# Binder side chains at the surface of a YgjP-like metallopeptidase

The target was a YgjP-like metallopeptidase domain-containing protein from Micrococcales.

Target sequence: MGPADAGQAQAPGGAGAHGAGRRRPASDTALAAHAAELSSKYLGGRSIPTSVRWVSNQKSRWGSATPADGTIRLSDKLQPMPQWVIDYVLLHELAHLLVAGHNAAFWRLLEAYPETQRAKAFLEGVAFATSRGLAG

Starting binder: QLFKLFNPAGPTDYDETPLGRFFEYGLYEIGVDDPKEIQTYFRSFLQTFDPGASDEKLERMFKSFLVDNINVMAKDAEKTAKKFVKRLAAAQ

Backbone model:
Amino acid sequence: MGPADAGQAQAPGGAGAHGAGRRRPASDTALAAHAAELSSKYLGGRSIPTSVRWVSNQKSRWGSATPADGTIRLSDKLQPMPQWVIDYVLLHELAHLLVAGHNAAFWRLLEAYPETQRAKAFLEGVAFATSRGLAG
Amino acid sequence: QLFKLFNPAGPTDYDETPLGRFFEYGLYEIGVDDPKEIQTYFRSFLQTFDPGASDEKLERMFKSFLVDNINVMAKDAEKTAKKFVKRLAAAQ
Repeated sequence: MGPADAGQAQAPGGAGAHGAGRRRPASDTALAAHAAELSSKYLGGRSIPTSVRWVSNQKSRWGSATPADGTIRLSDKLQPMPQWVIDYVLLHELAHLLVAGHNAAFWRLLEAYPETQRAKAFLEGVAFATSRGLAG
Repeated sequence: QLFKLFNPAGPTDYDETPLGRFFEYGLYEIGVDDPKEIQTYFRSFLQTFDPGASDEKLERMFKSFLVDNINVMAKDAEKTAKKFVKRLAAAQ
């Protein structure tokens, strides 16, 4: 049964048992734990989602948050990307649980993450390459 | 030109102006359908909206808004921004 079957497909395997070698959270449980680490490190522990999940059916957004419910969803298209890209998207959604809109306070929270601009450029490049067929 | 679709001295609720309605349609296309979220994003958009912008500048501005503020994938943001500008042009 795949990840869509309530996450019971998170099996130990390969190098996933060693914490130092595990950079990308593969399961919803691992993603939620990583979100808590990022909130603690960059947001003072103040952003506390009720759920954080990988999704395969979010077609236009890398991430989304529903502040009324405290839920965060990340596109599983992020899973093969570098950790610092995944961290940017996750921090962006965590910040939305704290600050409505995209005012100076919101962007000041994201300035604390040193890879913000690098991650934005990376995501732009991925979309550009895909839309232009540059992988050819 | 865009003043026919949005009066800067008038209402800023998205459902009370043609600009706001076209903005709402763009957000539906990327999966944003909660009225409170749409209104919050619309007010953010208005802070940088230039009613004198060319179609080309407006398209770039809306694409960047979707990418930076909503985490929309750039290919989908580009497609939505083109539709947004086409709707505005057809409504003038």

All structures and all effects of mutations were inferred from computational predictions, not measured.

## Helix 3, the following loop and their neighbours

The first step changed binder Asn69 to Tyr and Ala74 to Pro, and was expected to reduce affinity. In helix 3, Asn69 had lain against target His102, with a hydrogen bond from its backbone. Tyrosine lost that bond but spread across target His102, Phe106 and Trp107. In helix 4, Ala74 had only grazed target Glu124 and Ala127, whereas proline rested on target Trp62 and Ala127. Binder Glu37 also gained a salt bridge to target Arg61. These added contacts did not explain the loss, and the starting design remained the running best.

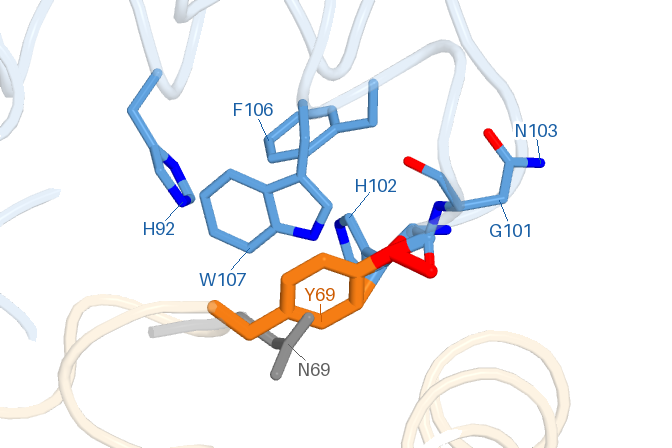
Asn69 to Tyr near target His102, Phe106 and Trp107, with the old side chain gray, the new one orange and target residues blue. The close-ups each come from a single predicted structure, whose polar contacts are dashed; the text counts only contacts that most of the models share.

Mutating binder Asn71 to Ile gave a large predicted loss. Asn71, in the loop after helix 3, had paired its backbone with that of target Trp62 and hydrogen-bonded to target His92 and Glu93. The variant could not be placed reliably on the target. Isoleucine has no polar side-chain group and branches close to the backbone, and either feature may have mattered.

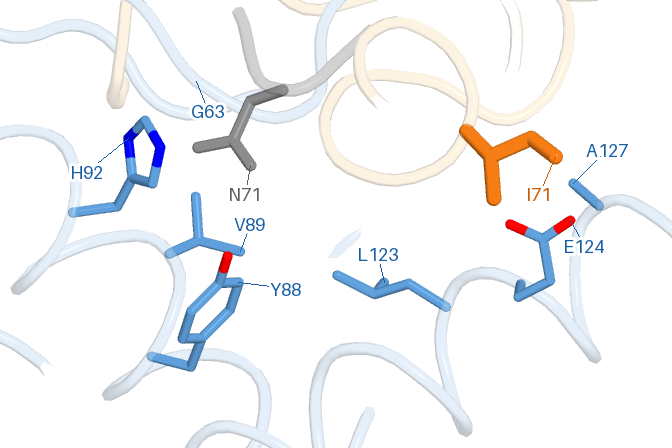
Asn71 to Ile, overlaid on the earlier pose, near target Tyr88, Val89 and His92.

In binder helix 2, Glu37 to Asn was expected to reduce affinity sharply. Glu37 had only brushed target Ala65 and Pro67, yet with asparagine no dependable binding mode emerged. Losing the negative charge may have mattered, but such faint contacts offered no explanation.

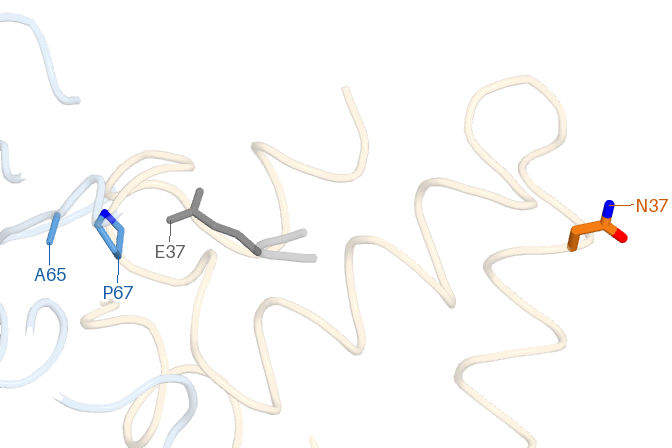
Glu37 to Asn, overlaid on the earlier pose, near target Ala65 and Pro67.

The next step paired binder Tyr41 to Leu with Met73 to Asn, for a large predicted loss. Tyr41 in helix 2 had leaned on target His102. Met73 in the loop had lain along target Ser60, Arg61 and Trp62, sharing a backbone hydrogen bond with Ser60. The new complex was uncertain, perhaps because both replacements offered less packing surface, though their effects could not be separated.

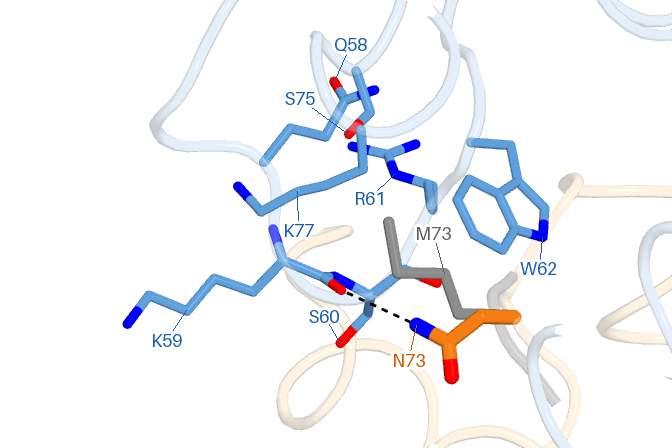
Met73 to Asn beside target Ser60, Arg61 and Trp62.

Together, binder Asn71 to Leu and Ala74 to Pro were expected to enhance affinity. Leu71 kept the backbone pairing with target Trp62 and traded the hydrogen bonds to target His92 and Glu93 for packing against Tyr88, Val89 and His92. Pro74 settled on target Ala127. Elsewhere, binder Thr40 met target Ala100, and binder Ser44 hydrogen-bonded to the backbone of target His102.

This partly hydrophobic patch seemed to accept a nonpolar residue at binder position 71, and leucine, branching farther from the backbone, may have fitted where isoleucine had not. Isoleucine had been tried without Pro74, however, and neither mutation could take sole credit. Both were carried into the new running best.

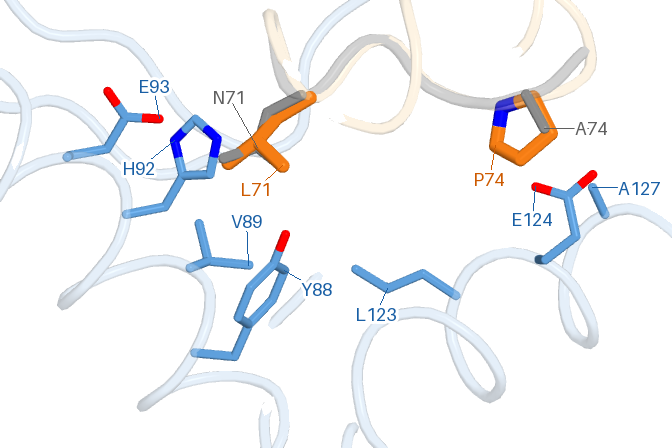
Asn71 to Leu and Ala74 to Pro, with target Tyr88, Val89, His92 and Ala127.

## The binder loops facing target Ser60 to Trp62

Changing binder Val72 to Leu and Pro74 to Tyr brought a large predicted loss. Val72 had made only glancing contact with target Ser60 and Arg61, while Pro74 had sat against target Ala127. The variant had no trustworthy placement. Added bulk at either position might have disturbed the junction between the loop and helix 4.

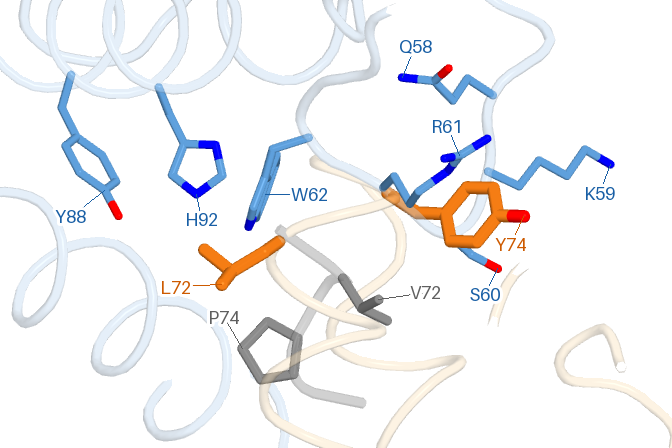
Val72 to Leu and Pro74 to Tyr, overlaid on the earlier pose, with target Ser60, Arg61, Trp62 and Tyr88.

Binder Gly31 to Ser was expected to reduce affinity greatly. Gly31, in the loop after helix 1, had hydrogen-bonded through its backbone to target Arg61, and serine left the binding mode unresolved. Glycine can adopt backbone angles that strain other residues, so even a small side chain may have distorted this loop.

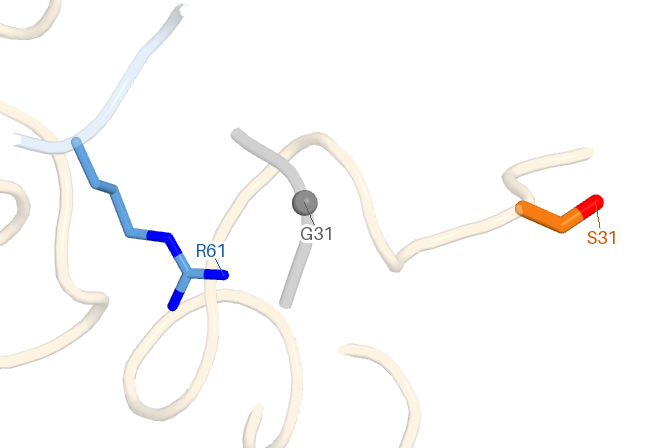
Gly31 to Ser, overlaid on the earlier pose, beside target Arg61.

Combining binder Leu71 to Arg with Met73 to Leu produced a large predicted loss. In the running best, Leu71 touched target Tyr88, Val89 and His92, and Met73 stretched across target Lys59 through Trp62 and Lys77. No reliable complex emerged for the variant. A charge in the leucine's largely nonpolar site was a plausible cause, but so was the shorter reach at position 73.

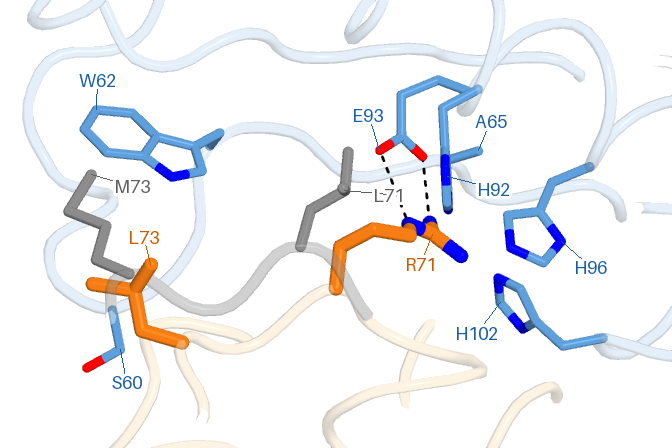
Leu71 to Arg and Met73 to Leu, with target Ser60, Trp62, His92 and Glu93.

On its own, binder Pro74 to Val was expected to reduce affinity steeply. Proline had rested on target Ala127, whereas valine's contacts could not be established. Proline often suits the beginning of a helix, and valine's branched shape may have fitted this spot less well than either proline or the original alanine.

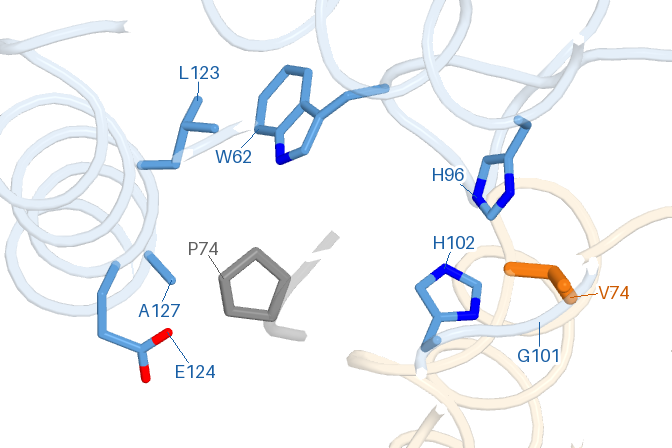
Pro74 to Val, overlaid on the earlier pose, with target Trp62, Glu124 and Ala127.

For binder Met73 to Ile, the outcome was a predicted loss. Isoleucine preserved the backbone bond to target Ser60 and still touched Ser60 and Trp62, but no longer reached target Lys59, Arg61 or Lys77. Methionine's long, flexible chain probably covered this surface better, since even lysine and arginine offer nonpolar stems for packing.

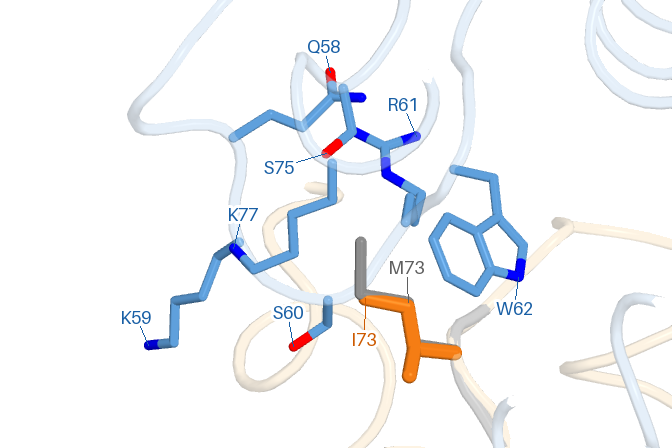
Met73 to Ile among target Lys59, Ser60, Arg61, Trp62 and Lys77.

Binder Met73 to Ala was expected to reduce affinity severely. A methyl group could hardly span the surface from target Lys59 to Trp62 and Lys77, and the binder's position became uncertain. Together with the milder loss for isoleucine, this suggested that side-chain reach mattered alongside the backbone bond. The running best kept Met73.

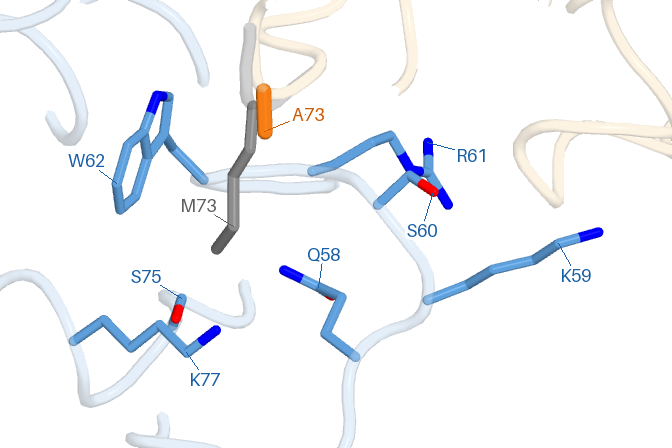
Met73 to Ala among target Lys59, Ser60, Trp62 and Lys77.

## Helices 1 to 3 and the target loop around His102

In binder helix 2, Ser44 to Asp gave a predicted gain. Like serine, aspartate hydrogen-bonded to the backbone of target His102, but it also nestled against target Gly101 and His102. Its larger side chain, a good hydrogen-bond acceptor, may have fitted this loop more closely. The backbone of binder Asn69 gained a bond to target His92, and binder Leu71 exchanged packing against target Tyr88 for Trp62. Although binder Asp68 lost its salt bridge to target Lys120, Asp44 joined Leu71 and Pro74 in the running best.

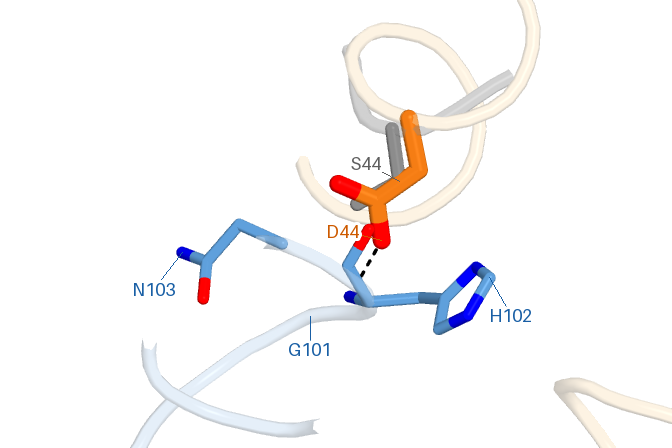
Ser44 to Asp beside target Gly101, His102 and Asn103.

Binder Tyr25 to Glu, in helix 1, was expected to leave affinity about unchanged. Neither residue made lasting contact with the target, which fitted the neutral result, although the backbone bond from binder Gly31 to target Arg61 disappeared. The mutation was not carried forward.

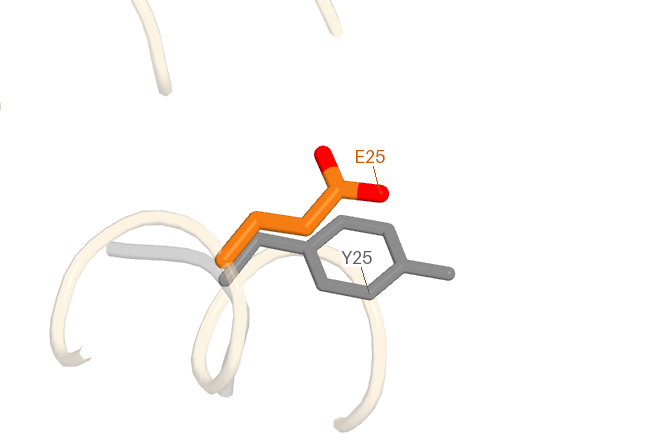
Tyr25 to Glu, with no target residue near enough to be drawn.

Pairing binder Thr40 to Asp with Asn69 to Tyr led to a large predicted loss. Asp40 gave up threonine's contact with target Ala100. Tyr69 kept the backbone bond to target His92 and the contact with His102, and added hydrogen bonds to target His96 and Gly101 and packing against these and Phe106. Binder Phe65, Asp68 and Ile70 also gained contacts.

However, binder Asp44 lost both its bond and its packing with target His102, and binder Gly31 lost its bond to target Arg61. Tyrosine may have displaced helix 2 from the target loop, or Asp40 may have repelled Asp44 a helical turn away. The step could not distinguish these possibilities.

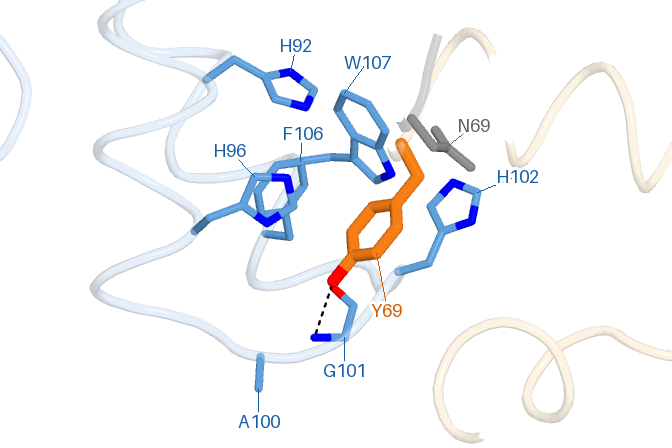
Asn69 to Tyr among target His92, His96, Gly101, His102 and Phe106.

Binder Phe45 to Leu with Asn69 to Tyr was expected to reduce affinity greatly. Phe45 in helix 2 had no persistent target contact but may have supported the binder's fold, while Asn69 had engaged target His92 and His102. The variant's contacts were too uncertain to read. Tyr69 had now appeared only in losing pairs, but was never tested alone.

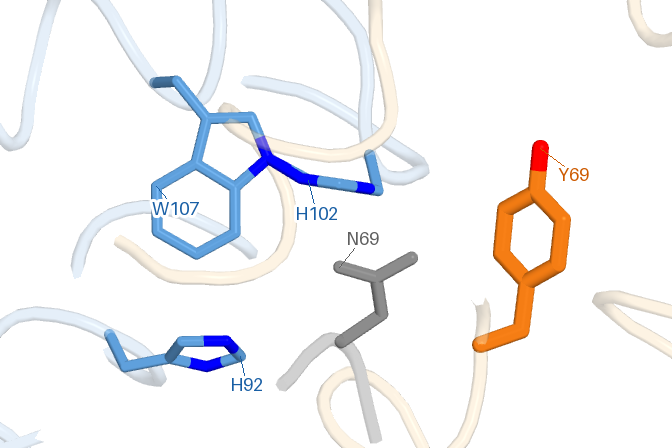
Asn69 to Tyr, overlaid on the earlier pose, near target His92, His102 and Trp107.

Mutating binder Gly31 to Arg and Glu37 to Arg caused a large predicted loss. Gly31 had bonded to target Arg61 and Glu37 had skimmed target Ala65, but the variant found no convincing placement. New positive charge near target Arg61 may have been unfavorable, although neutral replacements at each position had also fared badly.

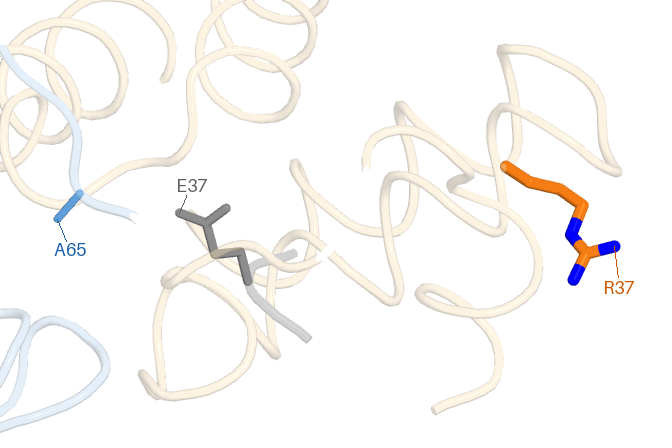
Glu37 to Arg, overlaid on the earlier pose, near target Ala65.

## The interface as a whole

The best design carried Ser44 to Asp, Asn71 to Leu and Ala74 to Pro. It showed a large predicted gain over the start, and its interface was modelled with confidence.

Final binder: QLFKLFNPAGPTDYDETPLGRFFEYGLYEIGVDDPKEIQTYFRDFLQTFDPGASDEKLERMFKSFLVDNILVMPKDAEKTAKKFVKRLAAAQ

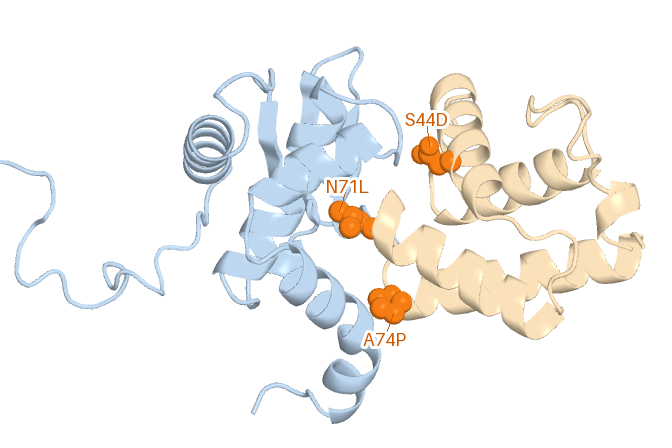
The whole final complex, with the target pale blue, the binder pale orange and side chains that differ from the start as orange spheres.

The predictions favored a binder loop whose backbone paired with target Ser60 and Trp62. This loop presented a nonpolar Leu71 to target Trp62, Val89 and His92, and a long, unbranched Met73 to target Lys59 through Trp62 and Lys77, with a compact Pro74 following against target Ala127. On helix 2 they favored Asp44 against target Gly101 and His102, with Thr40 retained beside target Ala100. Binder Asp68 and Asn69 held target His92 through their backbones, and binder Gly31 did the same for target Arg61.

The predictions argued against isoleucine at binder position 71, valine at 74, shorter side chains at 73, and replacing Gly31 or Glu37. Arginine at 71, aspartate at 40 and tyrosine at 69 or 74 also looked best avoided, though that evidence came only from paired mutations.